The starting design is a 79-residue minibinder with three helices, all of which touch its target, an RNA 2',3'-cyclic phosphodiesterase from Pseudonocardiaceae. Every structure and binding effect here is computed, with nothing measured.

Target: MRAFTALWPSEHVVDDLAAALQAVRDRSGAPQPGLRFGSLSKWHLTLCFHGELADPAAEAHRLRASVRDLPAPRLRLAGAGTFPGVLWVGVRPEGEADSEALTSLVTAAGGEPDDYRPHLTLARWDRRRPKPADLVAALADYAGPVWQPATVALLASGAGDTAEFTSLAEFPLER

Starting binder: MEEDWAEIYDELLDRYEEEFREFFRSSGIDFDEEFIEDFVEEFMERVSEEFLESGEPKNRETFERIARRIFRMYAYRLQ

Predicted complex (target, then binder):
């Protein structure tokens, strides 16, 4: 079972980004070949990818203990960029305390803060092909509304590119 | 007992090729044989570089831990 720990954007954040993305796509005229957009219902911010879990219940127990009483950071989606084969929107903590809160969540989830680049994946393509520079430029000035994630979720990805993740556990954050 | 680094390297190469195939398939990331071979070669080069530069003990445990961390970072970015 391949699992990861993540934060969910709230509904109004998803709605704002979806409207901005649709407007950009309407203006671009022609779809870019090979660029595959993810489902809105799967939009998330990964804190840590665990890979294959031998004991998901033990991992859920560890996460419950490690995230207990940690504060929910105030975040916004802002800007756009790429990793090889990935188009993303950035995640910006509102202030220094929120940046520290996010770093604490990454550490608690088992991630590496020095390797962490907070982002929300919009689309993927074959990295041997050119990146979607027009979309990156069109979203460069995007700034969404502030939210505080309500929970930390332990999620499993299914076989293939099915529409939904399986929620293994969710833990409340202090708001 | 001394470590056989060529054997360890080949074992991890085979293991992480399978790990990345499973990850790509479950994530809906398209790949052909050339793509996965080049990707895993790049991955193993990155692991080897960090292993040599880490300043940590040069043993199999350290090599495997670094490989797992870098695999998780790549998967994180592709997720």
């Amino acid at each position: 079972m391949r699992a990861f720990t993540a934060l969910w954007p709230s509904e109004h954040v998803v709605d704002d980004l979806a409207a901005a993305l649709q407007a950009v796509r309407d203006r671009s005229g022609a779809p870019q070949p090979g660029l595959r957009f993810g489902s809105l219902s799967k939009w998330h911010l990964t804190l840590c990818f665990h890979g294959e879990l031998a004991d998901p219940a033990a991992e859920a127990h560890r996460l419950r203990a490690s995230v207990r009483d940690l504060p929910a950071p105030r975040l916004r989606l802002a800007g756009a960029g790429t990793f090889p084969g990935v188009l993303w929107v950035g995640v910006r903590p509102e202030g220094e305390a929120d940046s520290e809160a996010l770093t604490s969540l990454v550490t608690a989830a088992g991630g590496e803060p020095d390797d962490y680049r907070p982002h929300l994946t919009l689309a993927r393509w074959d990295r041997r092909r050119p990146k979607p520079a027009d979309l990156v430029a069109a979203l460069a000035d995007y700034a969404g509304p502030v939210w505080q994630p309500a929970t930390v979720a332990l999620l499993a990805s299914g076989a293939g590119d099915t529409a939904e993740f399986t929620s293994l556990a969710e833990f409340p954050l202090e708001r | 007992m001394e470590e056989d680094w060529a054997e360890i390297y080949d074992e991890l190469l085979d293991r992480y090729e399978e790990e990345f195939r499973e990850f790509f398939r479950s994530s809906g990331i398209d790949f052909d044989e050339e793509f996965i071979e080049d990707f895993v070669e790049e991955f193993m080069e990155r692991v080897s570089e960090e292993f040599l530069e880490s300043g940590e003990p040069k043993n199999r445990e350290t090599f495997e831990r670094i490989a797992r961390r870098i695999f998780r970072m790549y998967a994180y970015r592709l997720q």

The binder's third helix and tail lie along the target's F4, T46, F49, Y116 and H119. Its first two helices and the loop between them face arginines, forming salt bridges with the target's R2, R36, R127 and R128. This design is the current lead until a variant beats it, and each variant is built on and compared with the lead.

With E19->Y/F71->M, the predicted interaction is badly undermined. In the lead, the binder's E19 on helix 1 pairs with the target's R2, while F71 on helix 3 grazes R2 and F49. The variant cannot be placed confidently. Losing the charge pair may matter, but the two replacements cannot be separated.

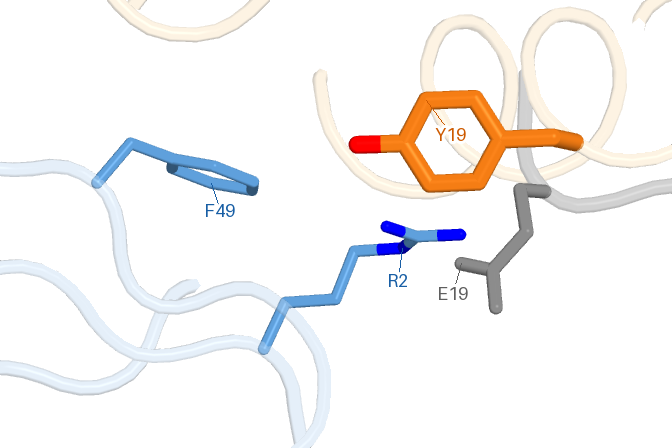
E19->Y near the target's R2 and F49, with the old side chain gray, the new one orange and target residues blue. Dashes in these pictures mark polar contacts in a single prediction; the text follows the consensus of the predictions, so the two can differ.

D30->R/Y76->W produces much looser predicted binding than the current lead. No reliable pose emerges. The loop's D30 bridges to the target's R36, which an arginine should repel. Y76 on helix 3 nestles against the target's T46, Y116 and H119, where tryptophan may be too bulky. Either could be responsible.

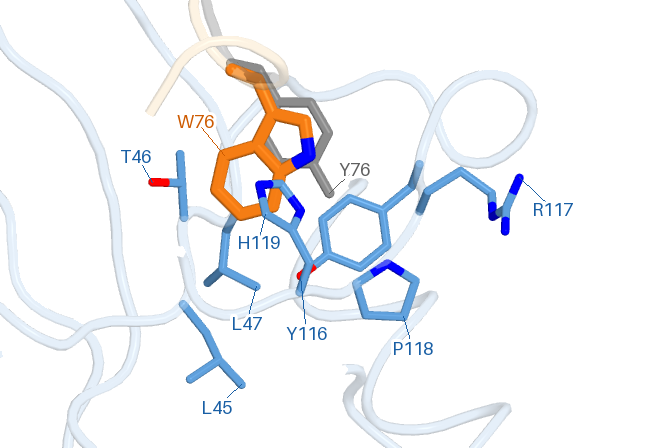
Y76->W overlaid on the earlier pose, near the target's T46, Y116, R117 and H119.

The F23->K replacement sharply reduces predicted affinity. F23 on helix 1 rests against the target's F49, and with lysine there the binding mode becomes uncertain. A positive charge probably suits neither that aromatic ring nor the target's nearby R2.

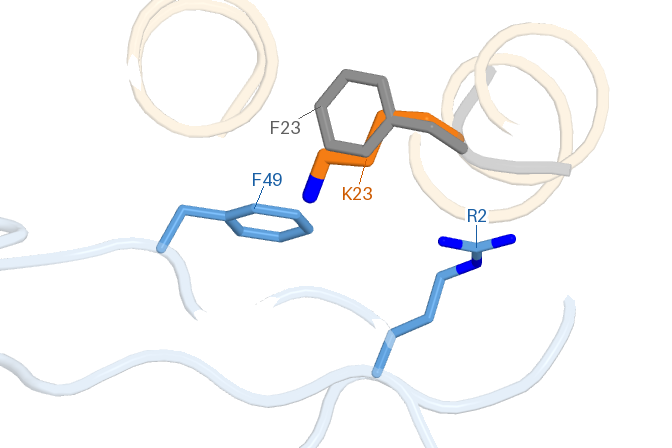
F23->K overlaid on the earlier pose, beside the target's R2 and F49.

For S26->H/Q79->T, the computed verdict is a large loss. S26 on helix 1 only brushes the target's R2 and its loop from S157 to G160. The terminal Q79 leans on the target's F4 and hydrogen-bonds through its backbone to R124. Threonine may be too short here, but without a dependable pose the cause stays open.

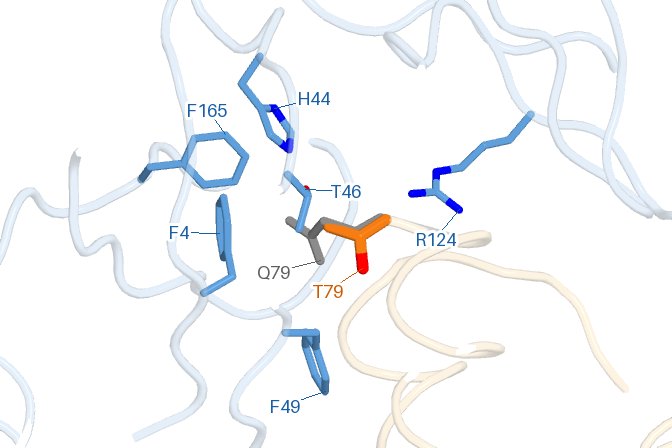
Q79->T among the target's F4, H44, T46, F49 and R124.

F35->W/R77->L is predicted to be a far poorer binder than the current lead. F35 on helix 2 lies against the target's R127 and R128, and R77 on helix 3 against its F83. The variant has no convincing placement, and the old contacts do not reveal which replacement is at fault.

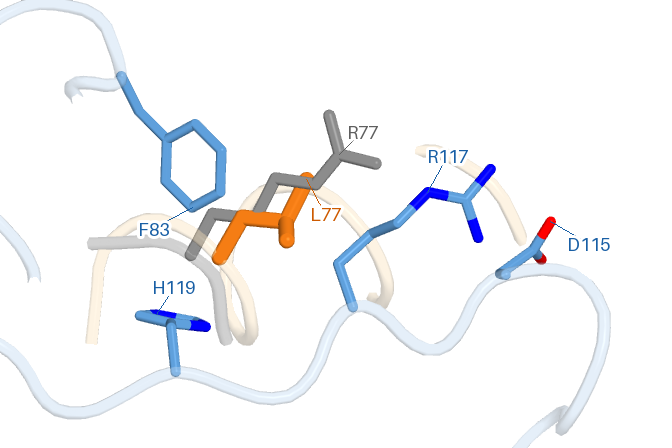
R77->L near the target's F83, D115, R117 and H119.

Thanks to S27->L, the modelled interaction is reinforced. Serine at this helix 1 position hardly reaches the target's R124, G160 and D161, whereas leucine settles against R124. Arginine has a hydrocarbon stem, and leucine plausibly benefits from covering it. This variant becomes the lead.

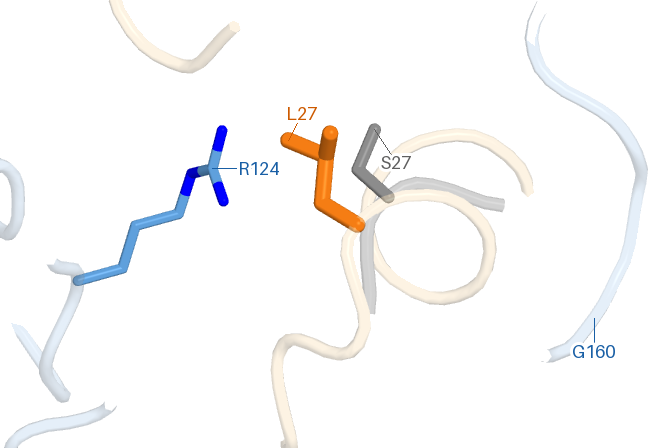
S27->L beside the target's R124 and G160.

L78->E gives much weaker predicted binding. L78, at the end of helix 3, hydrogen-bonds to the target's R124 through its backbone. Glutamate could in principle do the same, yet the variant finds no trustworthy pose. The charge may sit poorly near the target's nonpolar P84 and V86.

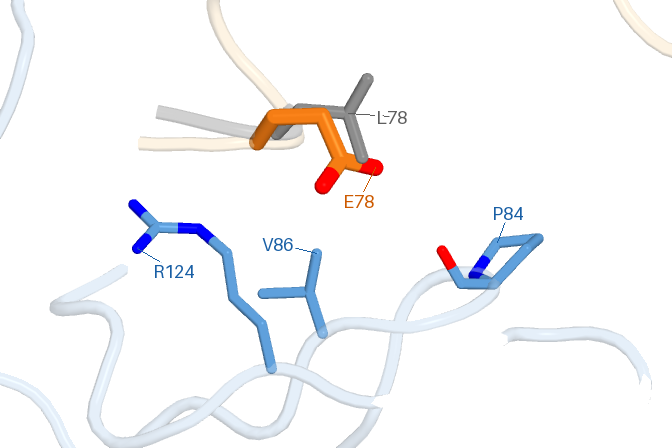
L78->E overlaid on the earlier pose, near the target's P84, V86 and R124.

The Q79->Y replacement greatly lowers computed affinity. Tyrosine keeps the binder tail's contact with the target's F4 and its backbone bond to R124. It also reaches the target's F49 and S157, hydrogen-bonding to the latter. These contacts do not explain the loss, a reminder that touching more of the target need not help.

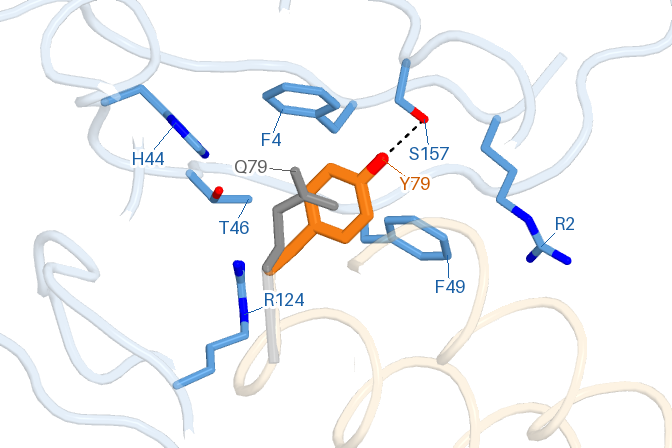
Q79->Y among the target's F4, F49, R124 and S157.

S26->D/A75->G comes out as a predicted gain. Where serine skimmed the target's G158 and G160, aspartate forms a salt bridge with R2 and touches S157. On helix 3, glycine gives up most of alanine's contact with the target's F49, while the binder's R72 now rests on the target's H50. The new charge pair is a plausible cause, though neither replacement is tested alone. Both join the lead.

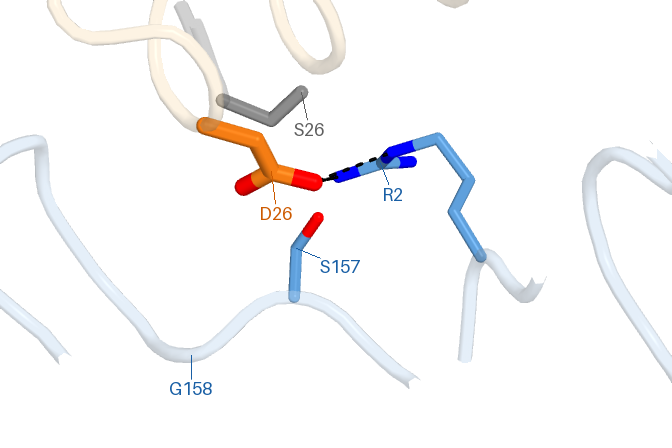
S26->D with the target's R2, S157 and G158.

E50->R is expected to bind about as well as the current lead. Neither side chain at this helix 2 position makes lasting contact with the target, which probably explains why reversing the charge matters little. Some contacts shift elsewhere, with the binder's R72 moving from the target's H50 to the backbone of F49 and G110. The lead keeps its glutamate.

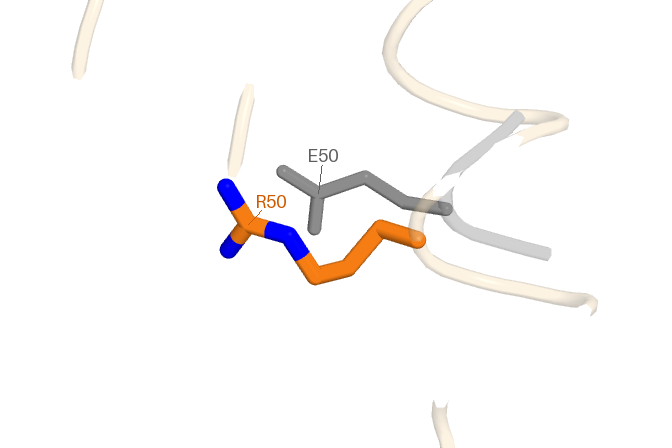
E50->R, with no target residue close enough to draw.

F23->L leaves the predicted interaction essentially undisturbed. Leucine lies against the target's R2 and F49 just as phenylalanine does, although the binder's R72 loses its bond to the target's H50 backbone. Given the earlier lysine result, this position seems to need nonpolar bulk, with the ring optional. F23 stays.

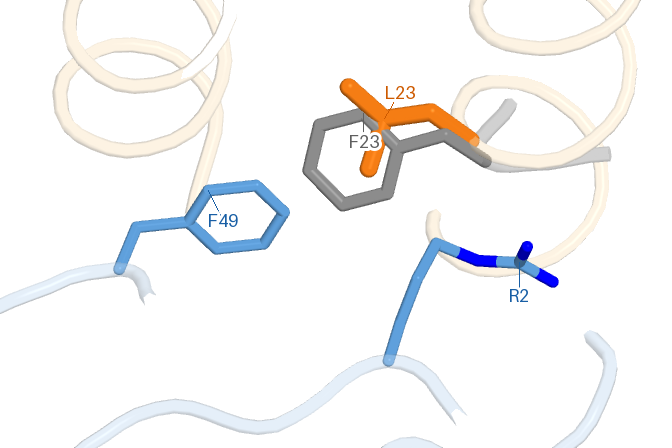
F23->L against the target's R2 and F49.

D26->E/R72->H produces far looser modelled binding, with no well-defined pose. Glutamate keeps the charge that pairs the binder's D26 with the target's R2, but is longer. Histidine is shorter than R72 on helix 3 and may miss its hydrogen bond to the target's H50 backbone. Either change in reach could account for the result.

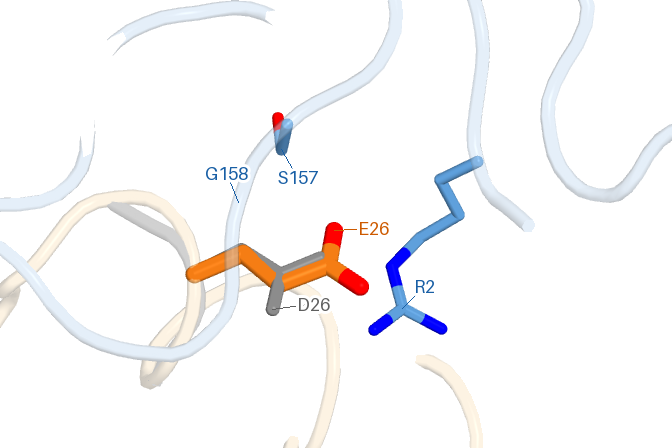
D26->E overlaid on the earlier pose, near the target's R2, S157 and G158.

The F23->K replacement, now made in the current lead, again cuts predicted affinity severely. Here F23 touches both R2 and F49 of the target, and the lysine variant cannot be positioned with confidence. The repeat supports the idea that this patch disfavors a positive charge.

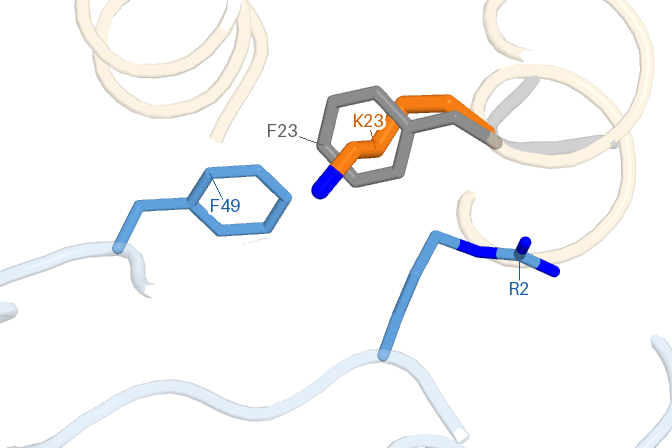
F23->K overlaid on the earlier pose, next to the target's R2 and F49.

For Y76->Q, the computed verdict is a gain. Glutamine gives up tyrosine's contacts with the target's H119, but still touches T46 and Y116, keeps the hydrogen bond to the R117 backbone and gains one to the T46 backbone. Elsewhere, the binder's R69 pairs with the target's D115, and R72 trades the target's H50 for the backbone of F49 and G110. A slimmer, flexible polar side chain may fit this spot better than a ring. Q76 is carried forward.

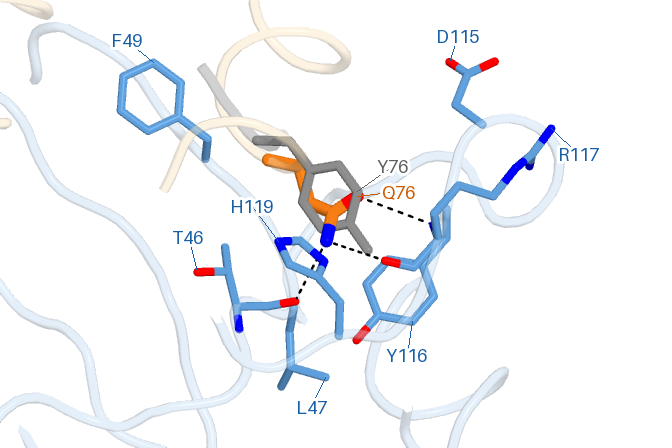
Y76->Q among the target's T46, Y116, R117 and H119.

E22->K/D26->Y is predicted to be a poorer binder than the current lead. Both original helix 1 residues form salt bridges with the target's R2. Lysine instead puts a like charge beside it, and tyrosine touches only the target's G158, dropping aspartate's contacts with R2, S157 and G160. The binder's E19 picks up R2, while R72 loses its bonds to the target backbone. Removing acids around R2 probably hurts, though each replacement's share is unknown.

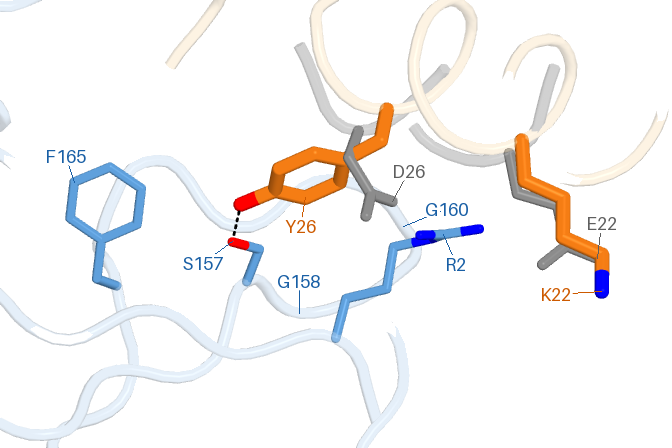
D26->Y and E22->K near the target's R2, S157, G158 and G160.

With G28->E/Q79->L, the predicted interaction is strengthened. The loop glycine only grazes the target, whereas glutamate forms a salt bridge and a backbone hydrogen bond with R36, touches G160 and bonds to the D161 backbone. In the tail, leucine retains glutamine's contacts with the target's F4, T46, H44 and R124, adding F49 and a backbone bond to T121. The binder's D26 gains a hydrogen bond to the target's S157, while Q76 loses its bond to T46. Both replacements look chemically apt, but neither can claim the credit alone. Both are kept.

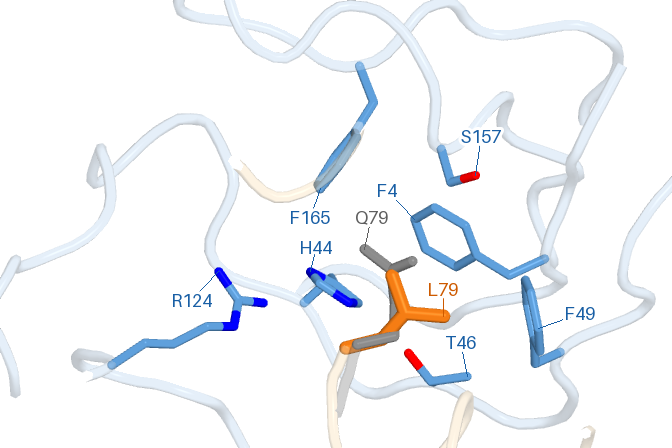
Q79->L among the target's F4, H44, T46, F49 and R124.

That variant is the best overall. It carries S26->D/S27->L/G28->E/A75->G/Y76->Q/Q79->L, has a confidently modelled interface and is predicted to bind far better than the starting design.

Final binder: MEEDWAEIYDELLDRYEEEFREFFRDLEIDFDEEFIEDFVEEFMERVSEEFLESGEPKNRETFERIARRIFRMYGQRLL

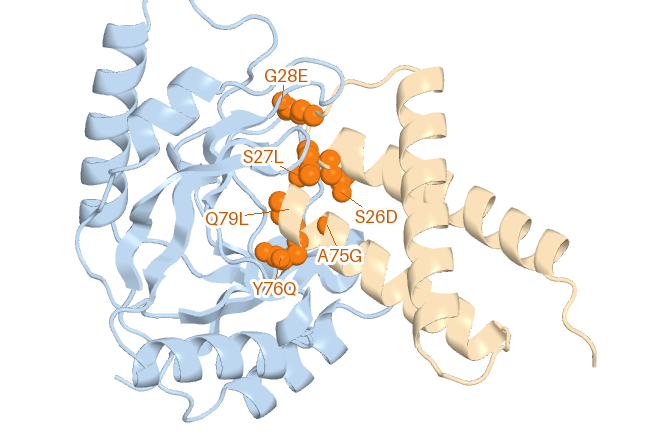
The final complex, with the target pale blue, the binder pale orange and side chains that differ from the start as orange spheres.

The predictions favor a binder that meets this target's arginines with acids: positions 22 and 26 for R2, 28 and 30 for R36, 42 for R127 and 32 for R128. Nonpolar side chains complement them, with phenylalanine or leucine at 23 against the target's F49 and leucine at 27 against R124. The best design also retains F35 and F39 against the target's R127, and arginines at 69, 72 and 77.

At the binder's far end, the models prefer glutamine to tyrosine at 76 and leucine to glutamate at 78. Leucine at 79, supported only alongside E28, lies against the target's F4 and F49 while its backbone makes hydrogen bonds. The clearest things to avoid are lysine at 23, glutamate at 78 and tyrosine at 79, each predicted to be very costly on its own. Paired replacements also argue, less directly, against placing positive charges opposite the target's R2 and R36.